A tyrosine on one helix of the target, a PqqD family protein from Pseudooceanicola, offers both an aromatic ring to rest against and a hydroxyl for hydrogen bonding. The starting binder, a nanobody, gathers its CDR2 loop around it.

Target sequence: MPYARSVAGYDLEAHSGGLILRARSGSTEHRLDRVSGLVYTFCDGRTSNCEIAGYLAMILGDAAPGPREMDRIITRLSLLGLVEVQPSASAA

Starting nanobody: QVQLVESGGGLVQPGGSLRLSCAASRSLSSFVRMGWYRQAPGKERESVASHLILDRTRYADSVKGRFTISRDNAKNTVYLQMNSLKPEDTAVYYCTTLDLETLERSWGQGTQVTVSS

Predicted starting complex, target first:
């Protein structure tokens, strides 16, 4: 199962139910809605994307992303440079 | 607003044990994540142990097998059992939570753990 690990160097701020990520160097800022923010908070390189989907199902119930939407969220986070996708779990 | 109160820190000899407690002002079901970070002098704050939803736990490699996170939902309290303590475990230990609804992270005031011969 694929894994995602958050990229270091962002300060996180809760905002309107979602997250704002501000790069510590430069002026880059990303805004995530609640669902994408929840996904991001679990991206530790040691929780599979399948496990994250299970957590979101428990938190969000019927509003949880299905498999295709989960893949889209992870892909978007990767394209924004916020996570790195890996085929296997990271140590620590 | 969540209040987190740590206790149980102190001075202990290498090889000793301590149990930290973190009492939360709200039900633990309010959090997607709760756990412990530590900060040694001159170092960045680092994750030590965390409790995820569905009873999943995570540990830093440096503490695996020695530290155990647990919780008592009735008391709204998270624990960190620290065994086989080493001088490098010396740090201020902070309890932290991530709010399920807002994604706001909250921190306790910290409790000092000192491991010295």
């Amino acid at each position: 199962m694929p894994y995602a690990r958050s990229v270091a160097g962002y300060d996180l701020e809760a905002h309107s139910g979602g997250l704002i990520l501000r790069a510590r160097s430069g002026s880059t800022e990303h805004r995530l809605d609640r669902v994408s923010g929840l996904v991001y908070t679990f991206c530790d390189g040691r929780t599979s994307n399948c496990e994250i989907a299970g957590y979101l199902a428990m938190i969000l119930g019927d509003a949880a992303p299905g498999p295709r939407e989960m893949d889209r969220i992870i892909t978007r986070l990767s394209l924004l440079g916020l996570v790195e996708v890996q085929p296997s779990a990271s140590a620590a | 607003q969540v209040q987190l109160v740590e206790s149980g820190g102190g001075l202990v000899q290498p090889g000793g044990s301590l149990r930290l407690s973190c009492a939360a002002s709200r039900s633990l079901s309010s959090f997607v994540r709760m756990g412990w970070y530590r900060q040694a002098p001159g170092k960045e704050r680092e994750s030590v142990a965390s409790h995820l939803i569905l009873d999943r736990t995570r540990y830093a490699d440096s503490v695996k097998g020695r530290f155990t996170i647990s919780r008592d939902n009735a008391k709204n309290t998270v624990y960190l059992q620290m065994n086989s303590l080493k001088p490098e475990d010396t740090a201020v230990y902070y309890c932290t939570t991530l709010d399920l609804e807002t994604l706001e992270r909250s921190w306790g005031q910290g409790t000092q753990v000192t491991v010295s011969s």

That tyrosine is Tyr55. Numbering runs sequentially along each chain rather than following an antibody scheme. All structures and outcomes here come from computation, not measurement. Every edit is to the binder, and each variant is made from, and compared with, the best design so far.

Q: Binder Leu52, in CDR2, rests against target Tyr55. How does Leu52Phe change binding?

A: It is predicted to erode binding. The variant has no reliable modelled pose, so its contacts are unknown, but the larger, rigid ring may fit poorly here. Leu52 stays.

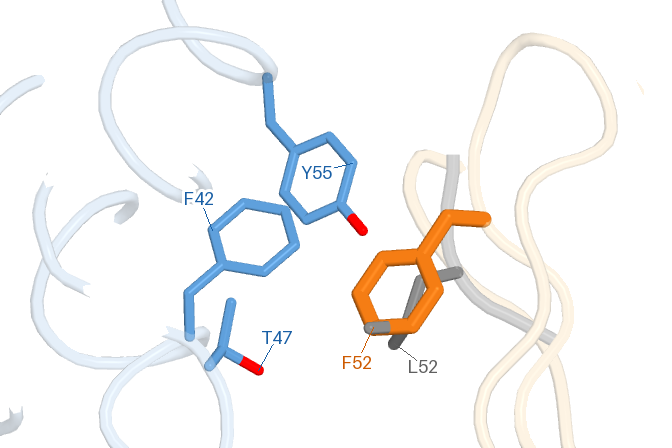
Leu52Phe near target Phe42, Thr47 and Tyr55, with the old side chain gray, the new one orange and target residues blue. Each close-up shows one of several predicted models, with close polar atoms joined by dashes; the text follows the consensus of the predictions, so the two can differ.

Q: Leu103, in CDR3, nestles among target Gly18, Leu19, Gly37 and Leu38. Which way does Leu103Gln shift affinity?

A: Predicted affinity drops sharply, and no convincing pose emerges. Glycines leave room and leucines make it greasy, so a polar amide probably finds little to replace the water it sheds. Leu103 stays.

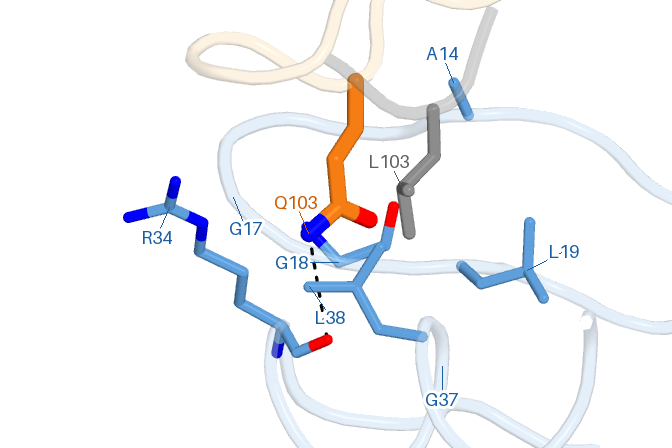
Leu103Gln with target Gly18, Leu19, Gly37 and Leu38.

Q: Leu52 lies on target Tyr55. Arg58, also in CDR2, forms a salt bridge with target Asp44 and hydrogen bonds with Thr47 and the backbone of Arg46, whose like charge it lies against. Are Leu52Glu and Arg58Thr together good or bad news?

A: Neither, by prediction. Glu52 only grazes target Phe42, and Thr58 holds no lasting contact. Binder Arg56 gains a hydrogen bond to target Thr47 but stops stacking on Tyr55. That new bond and relief from charge repulsion may offset the losses. Neither edit is kept.

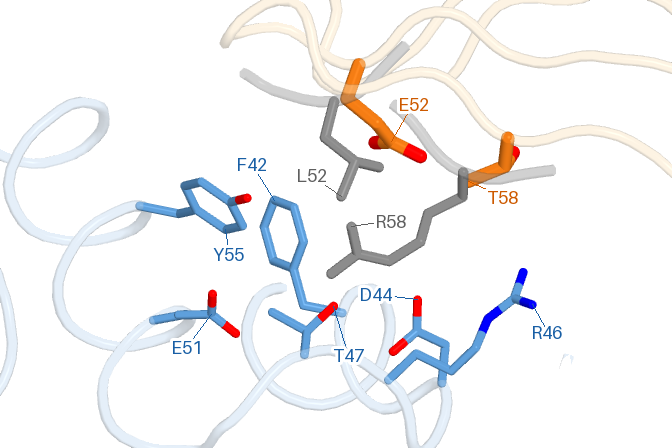
Leu52Glu and Arg58Thr with target Phe42, Asp44, Arg46, Thr47, Glu51 and Tyr55.

Q: In CDR3, Leu98 leans on target Thr41, while Thr102 brushes Ala14, Gly17 and Gly18. What is the impact of Leu98Asn with Thr102Tyr?

A: Predicted binding strength decreases greatly, leaving no trustworthy pose. Asparagine may spoil a nonpolar contact, or tyrosine may crowd the loop; the pair cannot tell us which. Both are dropped.

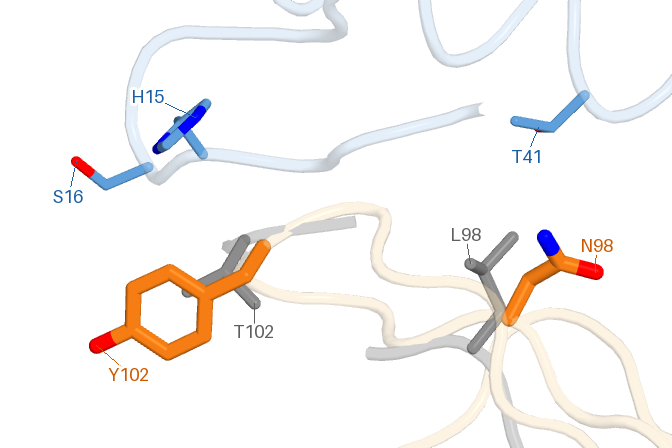
Leu98Asn and Thr102Tyr with target His15, Ser16 and Thr41.

Q: Ile53, in CDR2, touches target Tyr55 and Ile59. What does Ile53Pro do to binding?

A: It boosts predicted binding. Pro53 keeps Tyr55 and trades Ile59 for target Phe42 and Met58. Proline's ring often sits well against aromatic side chains, and it may also steady the loop. This variant becomes the best design so far.

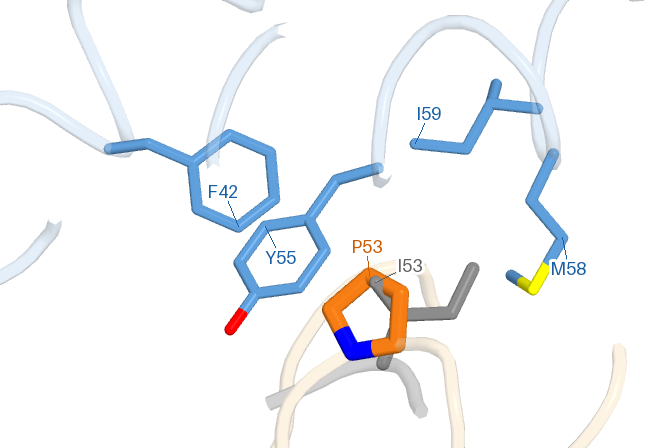
Ile53Pro with target Phe42, Tyr55, Met58 and Ile59.

Q: Leu100, in CDR3, hydrogen bonds through its backbone to target Arg34 and rests its side chain on Ile59. In which direction does Leu100Ser move affinity?

A: Upward, by prediction. Ser100 retains the backbone bond and gives up Ile59. The contacts do not explain the gain, though they suggest the large side chain is dispensable. Ser100 is carried forward.

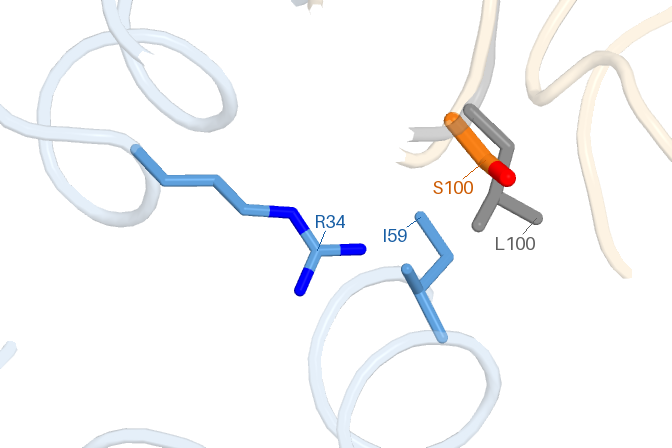
Leu100Ser with target Arg34 and Ile59.

Q: Arg33, in CDR1, hydrogen bonds to the backbone of target Thr41, which binder Leu98 also touches. Is the pairing of Arg33Lys and Leu98Ile welcome or unwelcome?

A: Welcome: binding is expected to improve. Lys33 and Ile98 preserve both contacts, and binder Arg58 gains a salt bridge with target Glu51. Similar chemistry in different shapes may settle better around Thr41, but neither edit can be credited alone. Both are kept.

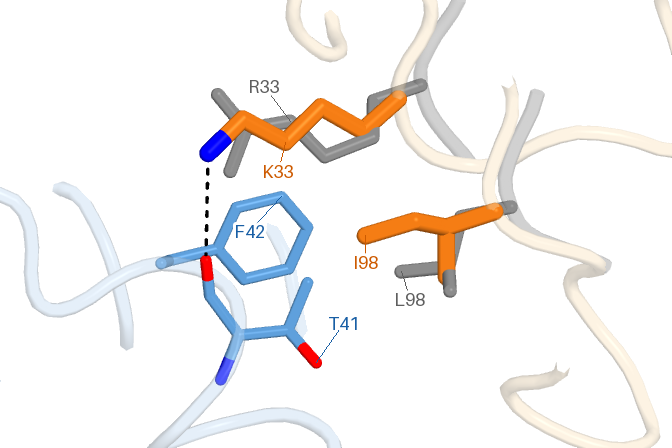
Arg33Lys and Leu98Ile with target Thr41 and Phe42.

Q: Met34, in CDR1, has no lasting contact with the target. How does Met34Thr affect binding strength?

A: Predicted strength is about the same. Thr34 is also out of contact, which probably explains the indifference. Met34 stays.

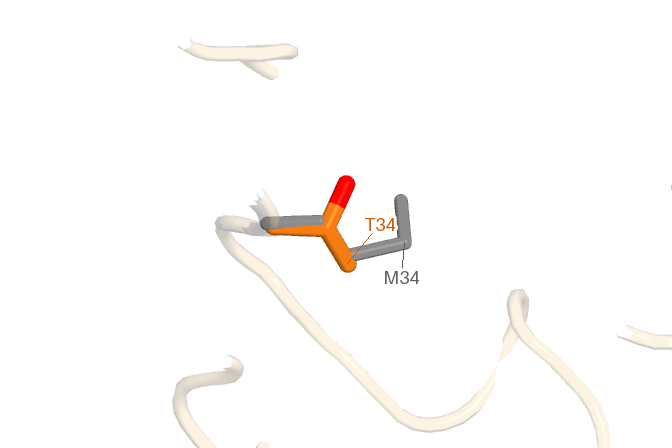
Met34Thr, with no target residue close enough to draw.

Q: Tyr59, in CDR2, hydrogen bonds through its backbone to target Arg46, and Ile98 sits on target Thr41. How do Tyr59Arg and Ile98Tyr change binding?

A: They erode predicted binding severely. Both contacts survive, and framework Asp61 even gains contact with target Ala92, including a hydrogen bond to its backbone. The contacts leave the loss unexplained, though a positive charge near Arg46 or excess bulk at Thr41 could contribute. Neither edit is kept.

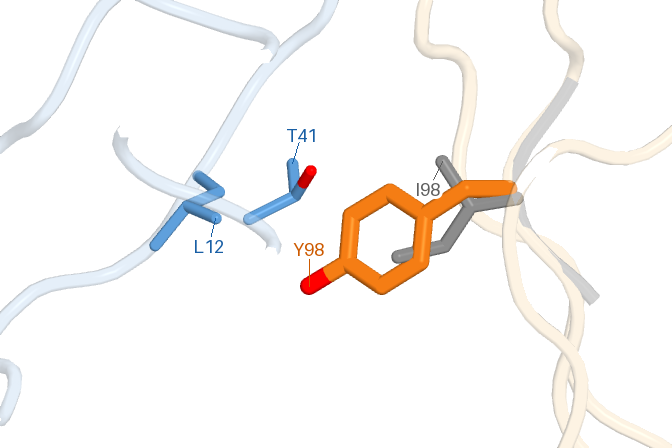
Ile98Tyr with target Leu12 and Thr41.

Q: Ile98 meets target Thr41, and Leu103 fills the hollow at target Gly18, Leu19, Gly37 and Leu38. Where do Ile98Tyr and Leu103Phe send affinity?

A: Far downward, by prediction. Tyr98 still meets Thr41, and Phe103 adds target Ala14, Arg34 and Thr41 to its neighbours. Binder Lys33 gains target Phe42, and Asp61 gains Ala92. However, binder Val32 loses target Leu38, Leu52 loses Phe42, and Asp61 loses a salt bridge with Arg46. The two rings may push the binder out of position. Both are dropped.

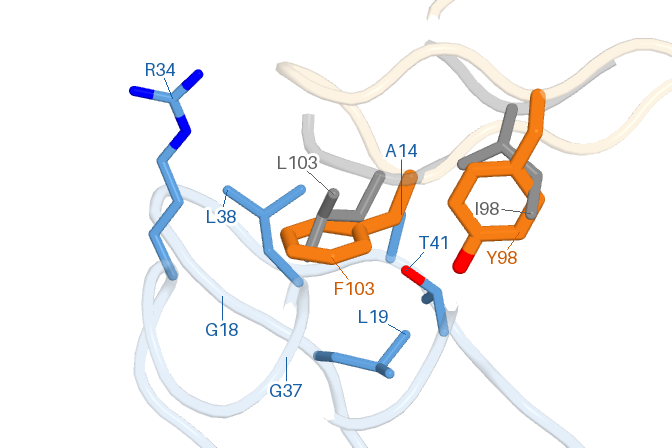
Ile98Tyr and Leu103Phe with target Leu19, Arg34, Leu38 and Thr41.

Q: Leu103 still occupies that hollow beside target Leu19 and Leu38. Is Leu103Pro good or bad news?

A: Very bad news for predicted binding, with no dependable pose. Proline is nonpolar, but it probably lacks leucine's reach and may distort CDR3. Leu103 stays.

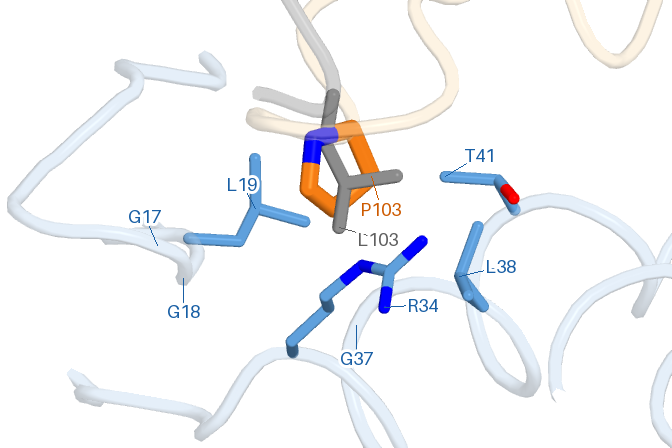
Leu103Pro with target Gly18, Leu19, Gly37 and Leu38.

Q: Val32, in CDR1, presses on target Leu38, Phe42 and Ile59. Arg56, in CDR2, lies on target Tyr55 and forms a salt bridge with Glu51. What is the impact of Val32Ala with Arg56Asp?

A: Predicted binding strength increases. Ala32 only skims its three neighbours, and binder Pro53 loses target Met58. Asp56 stays on Tyr55 and hydrogen bonds to it, but now faces Glu51 with a like charge. The new bond or reduced crowding may outweigh these costs, though the contacts give no clear answer. Both edits enter the best design so far.

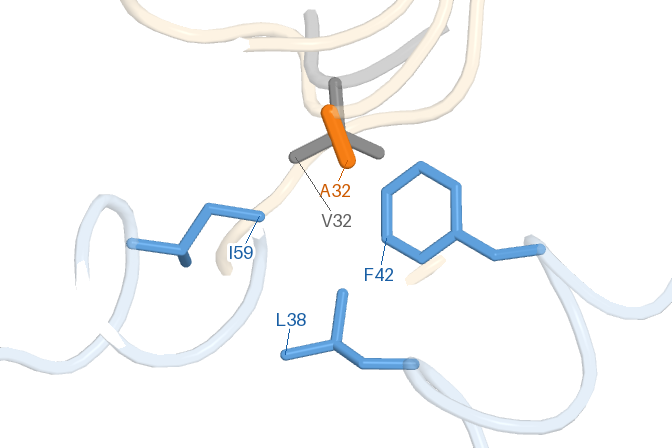
Val32Ala with target Leu38, Phe42 and Ile59.

Q: Ala32 lightly touches target Leu38, Phe42 and Ile59, while Lys33 rests on target Thr41 and bonds to its backbone. What do Ala32Val and Lys33Arg do to binding?

A: They erode predicted binding. Val32 restores the closer packing, and Arg33 keeps the backbone bond and adds a salt bridge with target Asp44, though it no longer rests on Thr41. The larger pair may fit less comfortably despite the added contacts. Ala32 and Lys33 stay.

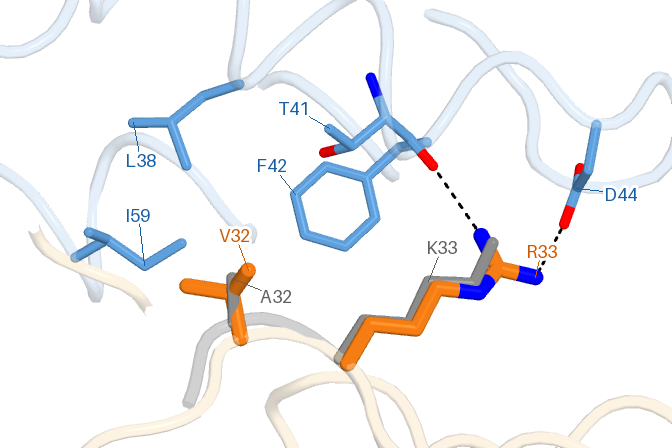
Ala32Val and Lys33Arg with target Leu38, Thr41, Phe42, Asp44 and Ile59.

Q: Tyr59 reaches target Arg46 through a backbone hydrogen bond. Which way does Tyr59Trp shift affinity?

A: Neither way; predicted affinity is essentially unchanged. Trp59 makes the same bond, and exchanging aromatic rings probably matters little when the backbone supplies the contact. Tyr59 stays.

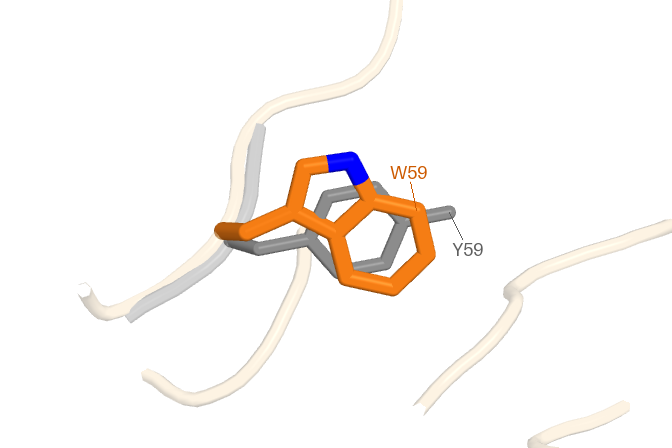
Tyr59Trp, with no target residue close enough to draw.

Q: Met34 still makes no steady contact with the target. With Ala32 and Asp56 now in place, is Met34Thr welcome or unwelcome?

A: Neither, as predicted binding hardly moves. Thr34 again stays clear of the target, so this position seems to have little influence on the interface. The edit is not kept.

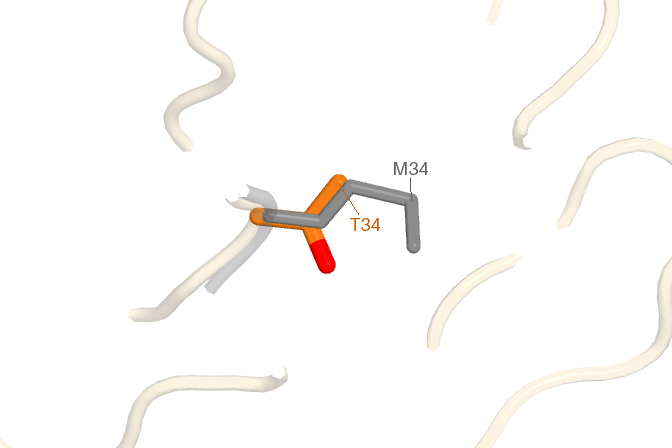
Met34Thr, with no target residue near enough to show.

Q: Leu52 now lies against target Phe42 and Tyr55, and Leu103 against Gly18, Leu19, Gly37 and Leu38. How do Leu52Met and Leu103Phe affect binding strength?

A: Predicted strength decreases. Both new residues keep those neighbours, and Phe103 adds target Arg34. Binder Arg58 gains a hydrogen bond to target Tyr55, while Lys33 gains Phe42 but loses its bond to the Thr41 backbone. That loss may matter, though neither edit can be singled out. Both leucines stay.

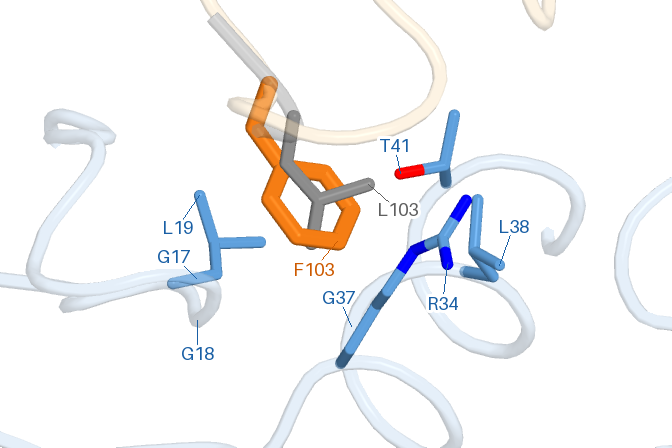
Leu103Phe with target Gly18, Leu19, Arg34, Gly37 and Leu38.

The best design overall carries Val32Ala, Arg33Lys, Ile53Pro, Arg56Asp, Leu98Ile and Leu100Ser. It is predicted to bind far better than the starting nanobody, and its interface is modelled with confidence.

Final nanobody: QVQLVESGGGLVQPGGSLRLSCAASRSLSSFAKMGWYRQAPGKERESVASHLPLDDTRYADSVKGRFTISRDNAKNTVYLQMNSLKPEDTAVYYCTTIDSETLERSWGQGTQVTVSS

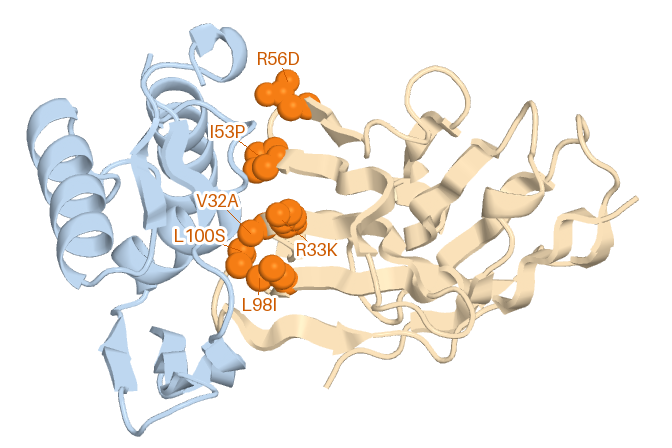
The final complex, with the target pale blue, the binder pale orange and side chains that differ from the start as orange spheres.

What does this target want? The predictions favor leucine at binder position 103, in the hollow beside target Leu19 and Leu38. Glutamine and proline fare very badly there, and both variants containing phenylalanine lose ground. Around target Phe42, Tyr55 and Met58, they favor moderate nonpolar side chains on CDR2: Leu52, Pro53 and the untested Leu54. At target Thr41, they favor binder Lys33 paired with Ile98.

Polar contacts complete the modelled interface. Binder Asp56, adopted together with the small Ala32, bonds to target Tyr55. Binder Arg58 reaches target Arg46, Thr47 and Glu51, though one variant does as well without it, and binder Asp61 pairs with Arg46. Binder positions 59 and 100 bond through their backbones, with either tyrosine or tryptophan acceptable at 59 and serine preferred to leucine at 100.

The predictions argue against phenylalanine at binder position 52 and, less certainly because they appear only in pairs, asparagine or tyrosine at 98. Above all, they favor fit over bulk: a side chain that touches more of this target does not necessarily make a better design.